Designing a minibinder against a PAC domain-containing protein

The target is a PAC domain-containing protein from a hydrothermal vent metagenome, and the sequence shown may be a single domain of it. Its site is a sheet of strands carrying aromatic and aliphatic side chains, bordered by a helix, loops and several charged residues.

Target sequence: MLQGGGEAVISRRLSMAGGKNFGAAAFRESAITIIDPEGVIVDSRGPLEEFFALGEGELAEKNWFELFVTEQEVAGLKADIEGLKANSAFSFISDYKATNKVFQWYGFVFMDADGKRRIAFTIEDVSDCKELGRQLEKYMVELERMTRAQSSRELRMDEMRRKIGELEKSLVHCKGMGRA

The starting binder, a helical protein of 67 residues: MSSLKEWEEYEKKAKGPLYIAIKVIRALLEELEATEDEEAKEKIEKYLEILEKEARPMMKEAEEAER

Co-folded model of the target and the binder:
């Protein structure tokens, strides 16, 4: 493994049920959030406030875990991140049911110029990629069922192979899914 | 040091932790280009200097693995 190089990958699914109200804005642009080890936001750039229906400056000095992670998952995620070495990269998926959006967070642990530990985050809307992945799996299961039954439905199987190919091409844009 | 275009090319080949690091570096570069506040630019440049330096060994390992 790359422990000597400082990289570790954490992949985790989080669910943000009902109790958090998030804006409906689509998140198409990059955003950067820098936090300290306790989760306090020390810097934030880009359109994150718009997505979460926050006013300008509402992210400053707020706690990232409190804003973006369900109460039940905070301790576990925080412990996972705290266990990472500097220069470690990690990611996880957050499901924000209030907005019906799924986001992938990308994080990097580093030491700033003053020697203070920081985590830099960016975020990517992967809602369409998750739906495409679900549809792909559905068609692959259906194709396997038809093949097992030894049916003479070659035209239908060819159509499903075509649909799988189209979805796989579309999923190339969802690099996090294709590289996991 | 490396431009946004160079990091986009690295991203196409990258997997695992390197891919994740590149996503963060690219986001910082995009914000650097979008930001007009000199104080904010200076902070972003300092972050980039650190993160690109830390990502270089990961990139070398990826290049060696392709040989």
């Amino acid at each position: 493994m790359l422990q000597g190089g400082g990289e570790a990958v954490i992949s985790r699914r989080l669910s943000m049920a009902g109790g958090k109200n998030f804006g409906a804005a689509a998140f198409r642009e990059s955003a950067i959030t820098i936090i300290d080890p306790e989760g306090v936001i020390v810097d934030s750039r880009g359109p994150l406030e718009e997505f979460f229906a926050l006013g300008e400056g509402e992210l400053a000095e707020k706690n990232w875990f409190e804003l973006f992670v369900t109460e039940q998952e905070v301790a576990g995620l925080k412990a996972d991140i705290e266990g990472l070495k500097a220069n470690s990269a990690f990611s996880f998926i957050s499901d924000y049911k209030a907005t019906n959006k799924v986001f992938q967070w990308y994080g990097f642990v580093f030491m700033d110029a003053d020697g203070k530990r920081r985590i830099a985050f960016t975020i990517e809307d992967v809602s369409d990629c998750k739906e495409l992945g679900r549809q792909l799996e559905k068609y692959m299961v259906e194709l396997e069922r038809m093949t097992r039954a030894q049916s003479s439905r070659e035209l239908r199987m060819d159509e499903m192979r075509r649909k799988i190919g189209e979805l796989e091409k579309s999923l190339v844009h969802c690099k996090g899914m294709g590289r996991a | 040091m490396s431009s946004l275009k160079e990091w986009e090319e690295y991203e196409k080949k990258a997997k695992g932790p390197l891919y994740i690091a590149i996503k963060v570096i690219r986001a910082l570069l995009e914000e650097l280009e979008a930001t007009e506040d000199e104080e904010a630019k200076e902070k972003i440049e300092k972050y980039l200097e650190i993160l690109e330096k830390e990502a270089r060994p990961m990139m070398k390992e990826a290049e060696e693995a392709e040989r």

Structures and effects on binding are all computed here, and none is measured in an experiment. In the starting model, the binder's second and third helices lie across the target's Ile32, Tyr106, Phe108 and Phe110. Every swap is made in the binder, and each design is built on and compared with the current lead, initially the starting binder.

1. Q: What does Glu36Asp do in the loop between the second and third helices? A: Predicted binding is essentially unchanged. Neither acid keeps a contact with the target, so shortening the side chain while preserving its charge probably matters little. The swap is not kept.

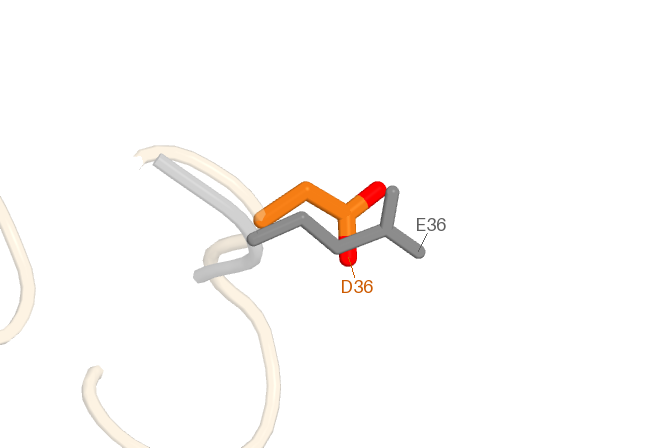
Glu36Asp, with the old side chain gray and the new one orange; target residues, blue in close-ups, are too distant to appear here. Here and below, any dashes link polar atoms that lie close in one sampled model; the text goes by what most predictions agree on, which may be fewer bonds.

2. Q: How does Ile20Thr/Val24Gln/Glu31Tyr/Met58Glu fare, across the second and third helices? A: It comes out far behind in the prediction. In the current lead, Ile20 rests against target residues including Ala89, Phe90 and Tyr106, and Val24 against the target's Tyr106, Phe108 and Ala120. Glu31 meets target Arg45, while Met58 has no lasting partner. The variant cannot be placed reliably on the target. Putting polar groups into a greasy patch is a plausible cause, although no swap is tested alone.

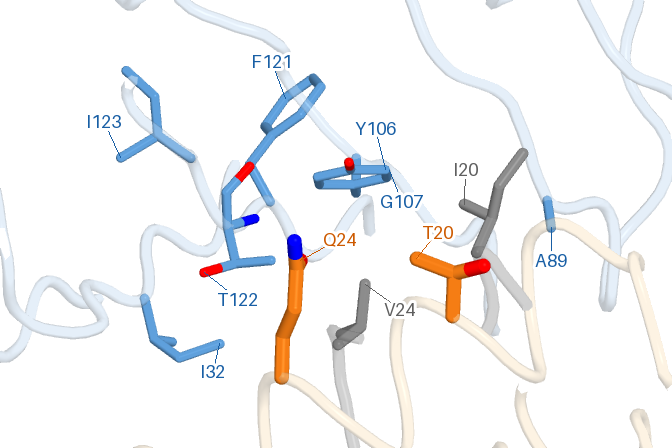
Val24Gln and Ile20Thr, overlaid on the earlier pose near target Ile32, Ala89, Tyr106 and Thr122.

3. Q: What follows from Lys12Asn/Val24Ala/Tyr47His/Ile50Thr, spread over all three helices? A: Predicted binding is reduced. Asn12 loses a glancing contact with target Lys175, and Ala24 only grazes the sheet. His47 retains the hydrogen bond to target Asp43 but loses the tyrosine's contact with target Phe110, which the more polar Thr50 still touches. Poorer nonpolar cover of that ring may contribute, but the binder also shifts, which blurs the cause.

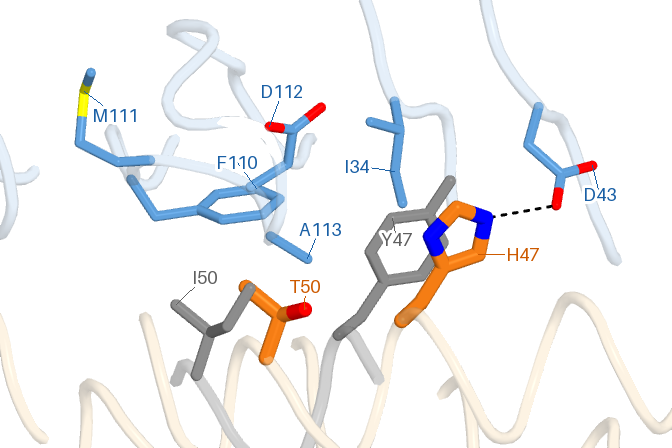
Ile50Thr and Tyr47His beside target Ile34, Asp43, Phe110 and Asp112.

4. Q: What happens when Glu30Gln removes a charge from the second helix? A: The prediction stays about level. Glutamine preserves the hydrogen bond to target Ser30 and adds packing and a hydrogen bond with target Glu29. Such bonds at an interface's edge compete with water, which may explain why they bring no clear gain.

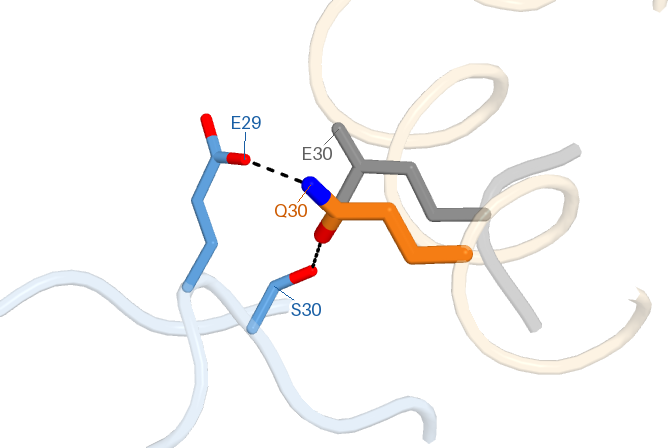
Glu30Gln with target Glu29 and Ser30.

5. Q: Where does Ala27Gly/Leu28Val/Leu51Ser/Glu54Asp, in the second and third helices, leave the binder? A: It is a much poorer predicted binder. Before the swaps, Ala27 and Leu28 cover target Ile32, Leu51 lies against target Phe108 and Phe110, and Glu54 hydrogen-bonds to target Asn87. Afterward, no dependable arrangement emerges. Each replacement is smaller and less favorable to a helix, so both packing and helix stability may suffer.

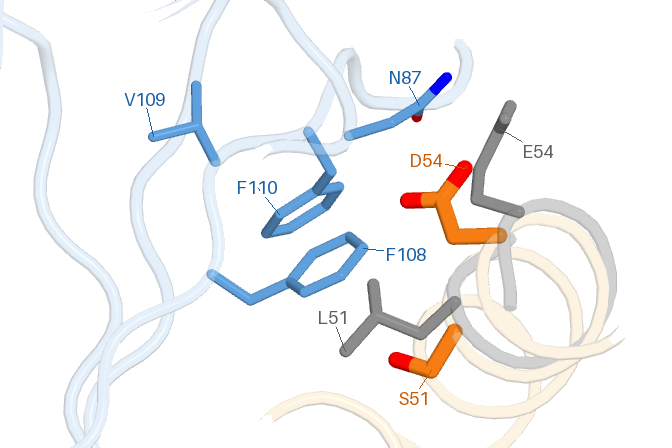
Glu54Asp and Leu51Ser, overlaid on the earlier pose near target Asn87, Phe108 and Phe110.

6. Q: What about Glu11Tyr/Lys15Gln, in the first helix and the loop after it? A: Predicted binding is greatly reduced. Glu11 originally just brushes target Lys175, and Lys15 has no regular partner. Both new residues hydrogen-bond to target Gln104, and the binder moves on the target. These contacts do not explain the large loss, but they show that added hydrogen bonds guarantee nothing.

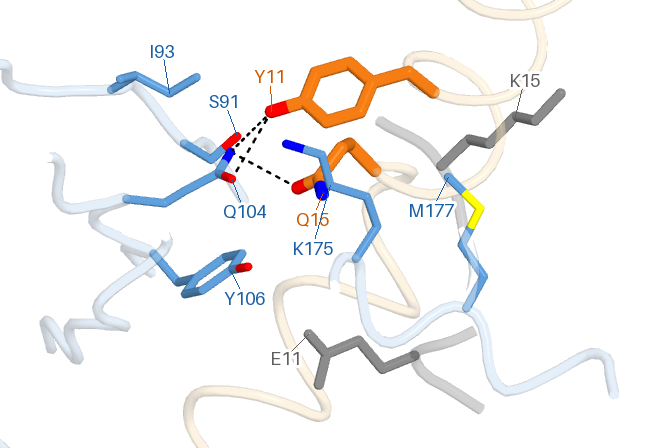
Glu11Tyr and Lys15Gln near target Gln104, Tyr106 and Lys175, with the old binder overlaid on the new pose.

7. Q: How does Lys12Tyr/Tyr19Gln/Ile20Lys/Ala21Ile, in the first two helices, compare? A: The design falls far behind in the prediction. Tyr12 finds no stable contact, and Ile21 touches target Phe108 as alanine does. Gln19 gives up the tyrosine's packing on target Tyr106 and Arg179, while Lys20 brings a charge to the target's Ala89, Phe90 and Tyr106. The lost ring and the charge on a nonpolar surface are the likeliest causes.

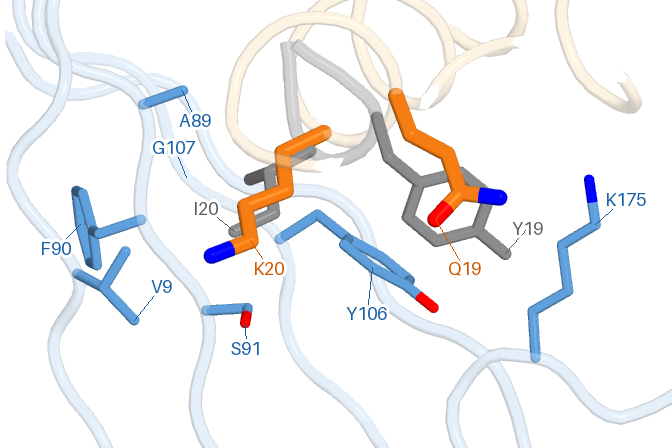
Ile20Lys and Tyr19Gln among target Ala89, Phe90, Tyr106 and Lys175.

8. Q: What does Ala21Leu do by itself in the second helix? A: Predicted binding is improved, and this design becomes the current lead. Both side chains contact target Phe108, but leucine presumably covers more of the ring. The gain comes despite lost contacts elsewhere, including binder Val24 with target Tyr106 and the hydrogen bond from binder Tyr47 to target Asp43.

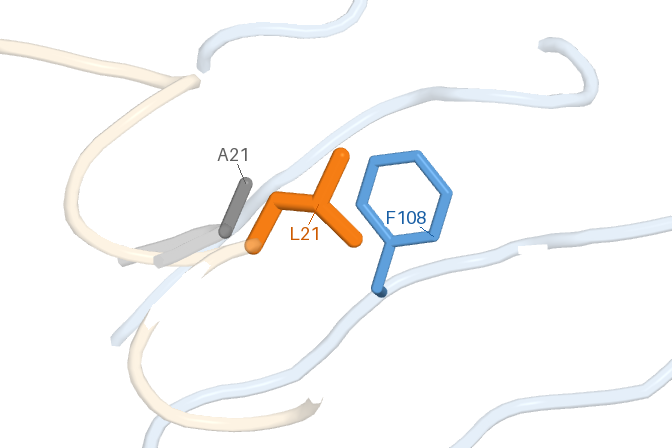
Ala21Leu beside target Phe108.

9. Q: What comes of Lys43Arg in the third helix? A: There is no real change in predicted binding. The binder's lysine sits near the similarly charged target Arg45, whereas its replacement forms a salt bridge with target Asp43. The pairing looks more comfortable, but the positive charge remains, perhaps limiting any benefit. Design 8 stays the current lead.

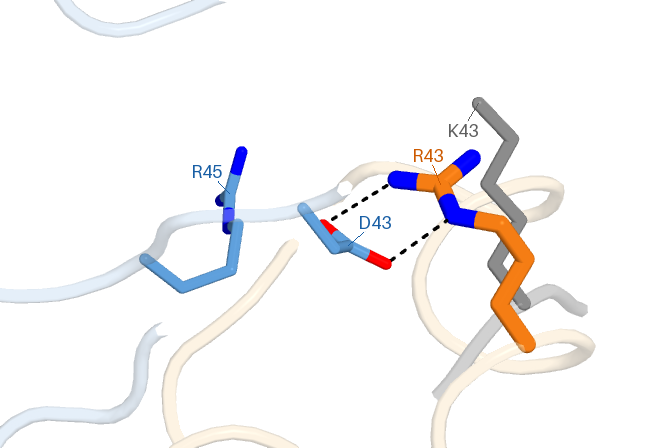
Lys43Arg with target Asp43 and Arg45.

10. Q: How does Leu21Ala/Ala27Lys play out in the second helix? A: It makes a far poorer predicted binder. Restoring Ala21 undoes the helpful swap beside target Phe108. Lys27 keeps alanine's contacts with target Ile32 and Thr122 and bonds to the backbone of target Ser30, while binder Glu30 loses its hydrogen bond to that serine. The size of the drop suggests that a long, charged residue at binder position 27 adds a cost of its own.

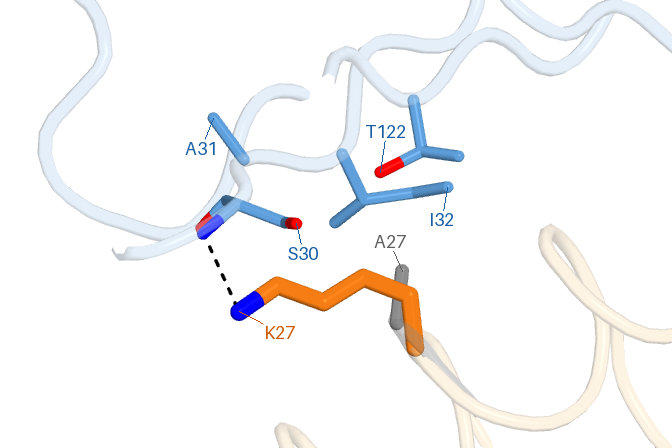
Ala27Lys beside target Ser30, Ala31, Ile32 and Thr122.

11. Q: What is the effect of Pro17Trp/Tyr47Met, in the second and third helices? A: Predicted binding is sharply reduced. In the current lead, Pro17 lightly touches target Glu7 and Ala89, and Tyr47 lies against target Ile34, Asp43 and Phe110. The variant's position is too uncertain to read contacts from. Tryptophan may crowd the start of the helix, or flexible methionine may be a poor substitute for a ring.

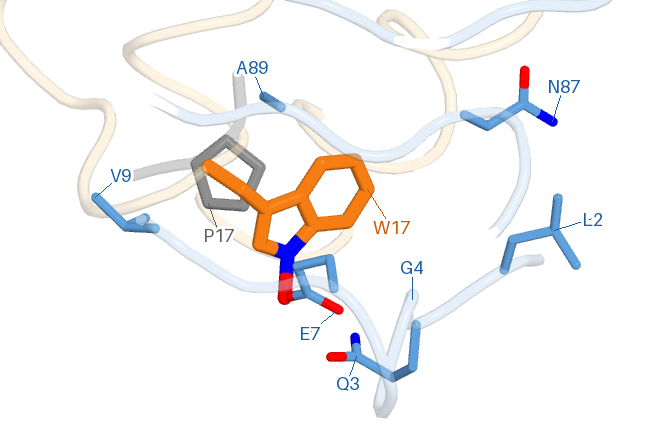
Pro17Trp near target Glu7, Val9, Asn87 and Ala89.

12. Q: And Lys12Leu/Ala14Gln, in the first helix and adjoining loop? A: This pair comes out behind in the prediction. Neither original residue holds a contact with the target. Leu12 now meets target Ser11, Gln14 skims target Lys175, and the binder settles differently. The new contacts offer no clear reason for the decline.

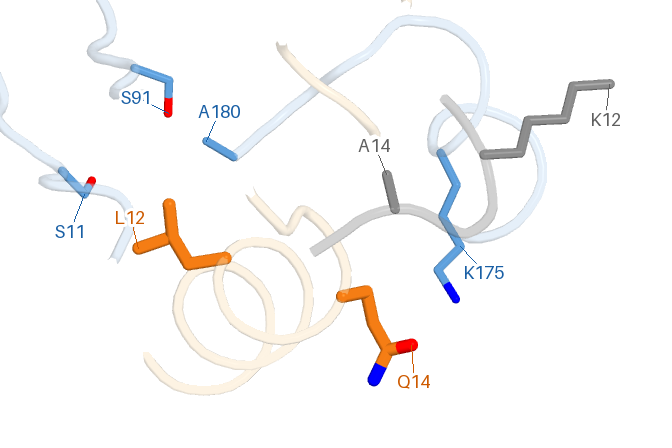
Lys12Leu and Ala14Gln near target Ser11, Ser91 and Lys175, with the old binder overlaid on the new pose.

13. Q: How does Glu30Ile/Ala40Glu/Tyr47Trp/Ile50Val fare, across the second and third helices? A: It is a better predicted binder, and all four swaps pass into the current lead. Trp47 keeps the tyrosine's partners, reaches target Val42 and Arg118, and hydrogen-bonds to target Asp43. Glu40 forms a salt bridge with target Arg45, which alanine scarcely reaches. Val50 touches target Phe110 and Ala113 as well as Asp112, while Ile30 gives up the hydrogen bond to target Ser30. The broader ring and the charge pairing are plausible contributors, but neither is isolated.

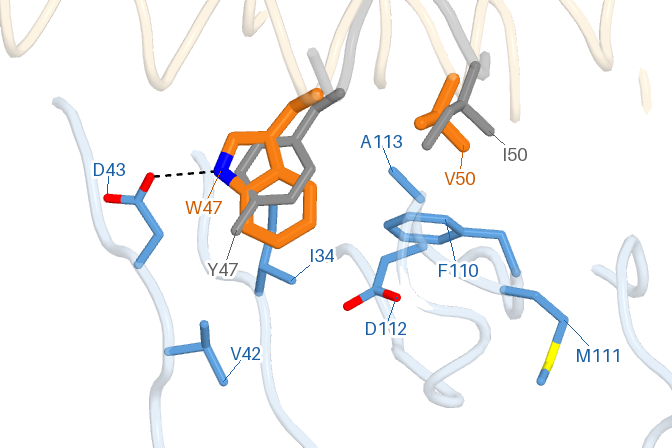
Tyr47Trp and Ile50Val with target Ile34, Val42, Asp43, Phe110, Asp112 and Ala113.

14. Q: What happens with Lys12Pro in the first helix? A: Predicted binding holds about steady, and the swap is not kept. Neither residue maintains a target contact. Proline often disrupts helices, but it may be tolerated here because it sits near the helix's end, away from the main interface.

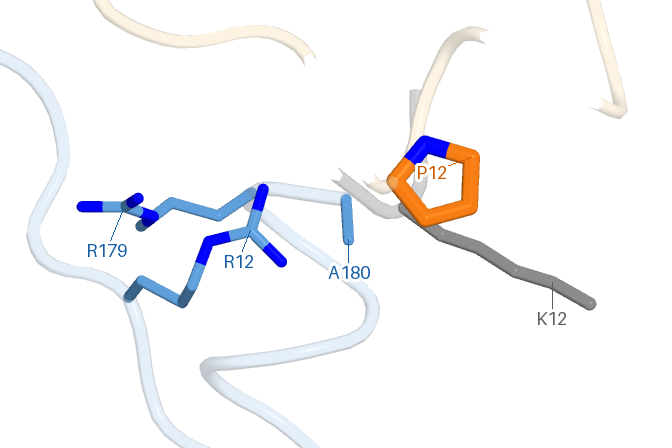
Lys12Pro with target Arg12, Arg179 and Ala180.

15. Q: What does Val24Ala/Glu31Asn do in the second helix? A: It comes out ahead in the prediction and becomes the current lead. Asn31 loses glutamate's salt bridge with target Arg28, retains the contact with target Arg45 and the bond to the backbone of target Gly46, and adds a hydrogen bond to the backbone of target Ser30. Ala24 only brushes target Ala120, where valine packs. Elsewhere, binder Arg26 pairs with target Glu29. The short amide may fit the backbone groups well, but Val24Ala also appears in design 3, which falls behind, and its own effect remains unresolved.

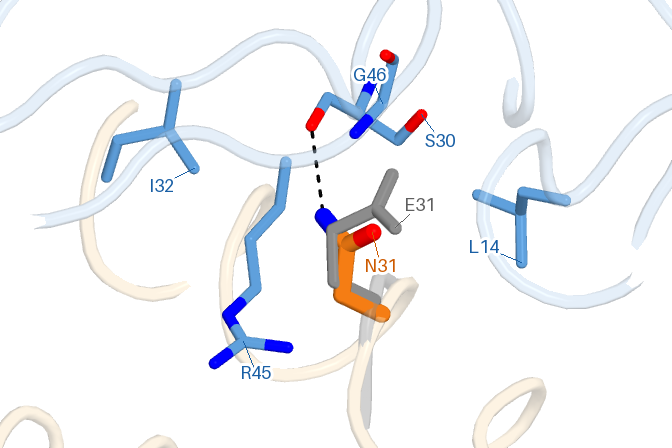
Glu31Asn near target Ser30, Ile32, Arg45 and Gly46, with the old binder overlaid on the new pose.

16. Q: What follows from Lys23Phe/Arg26Tyr/Ile30Tyr/Ile44Gln, in the second and third helices? A: Predicted binding is reduced by a wide margin. In the current lead, Lys23 lies along target Tyr106, Arg26 pairs with target Glu29, Ile30 nestles among target Phe22, Ala26, Glu29 and Ser30, and Ile44 meets target Arg45. No trustworthy model of the new complex results. Tyrosine cannot preserve the salt bridge, and the added rings may crowd the interface.

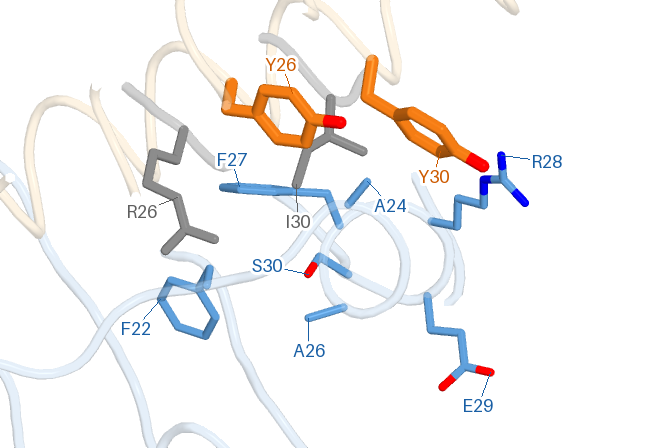
Ile30Tyr and Arg26Tyr near target Phe22, Ala26, Glu29 and Ser30.

17. Q: How does Ile30Thr, alone in the second helix, compare? A: It roughly ties with the current lead in the prediction and is not kept. Threonine still contacts target Ser30 but loses isoleucine's packing on target Phe22, Ala26 and Glu29, suggesting that this packing contributes little.

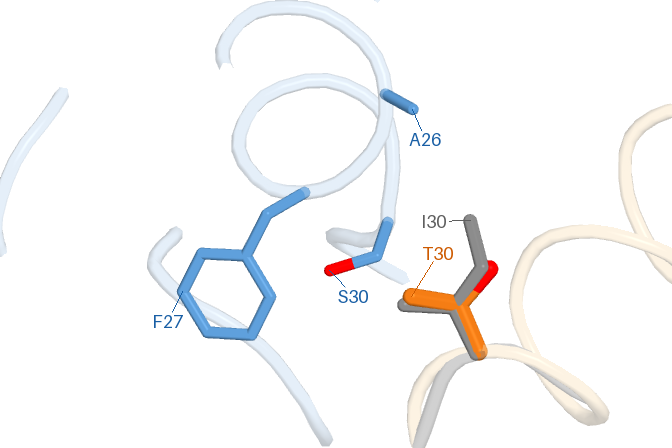
Ile30Thr near target Ala26, Phe27 and Ser30, with the old binder overlaid on the new pose.

The best overall is design 15, which carries Ala21Leu/Val24Ala/Glu30Ile/Glu31Asn/Ala40Glu/Tyr47Trp/Ile50Val. It is a far better predicted binder than the start, and its interface is modelled with confidence.

Final sequence: MSSLKEWEEYEKKAKGPLYILIKAIRALLINLEATEDEEEKEKIEKWLEVLEKEARPMMKEAEEAER

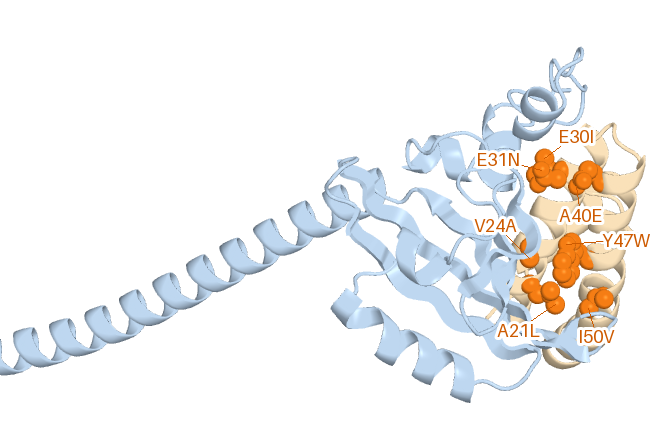
The whole final complex, with the target pale blue, the binder pale orange and side chains that differ from the start as orange spheres.

What, then, does this target want? The predictions favor nonpolar cover for its sheet: binder Tyr19 and Ile20 on target Tyr106, binder Leu21 and Leu51 on target Phe108, and binder Ala27 and Leu28 on target Ile32. Leucine at position 21 is the only gain traced to a single swap. At binder position 47, they favor a large aromatic residue able to cover target Phe110 and hydrogen-bond to target Asp43, with a nonpolar neighbor at 50.

Around this core, the favored binder has a short amide at 31 for the target's backbone, an acid at 40 for target Arg45, and arginine at 26 for target Glu29. Binder position 24 accommodates valine or alanine, and position 30 tolerates several kinds of side chain. Though the evidence comes from combined swaps, the predictions argue against polar or charged residues at 20, a long charged residue at 27, shrinking the leucines at 28 and 51, loading the second helix with extra rings, and adding contacts from the first helix that shift the binder on the target.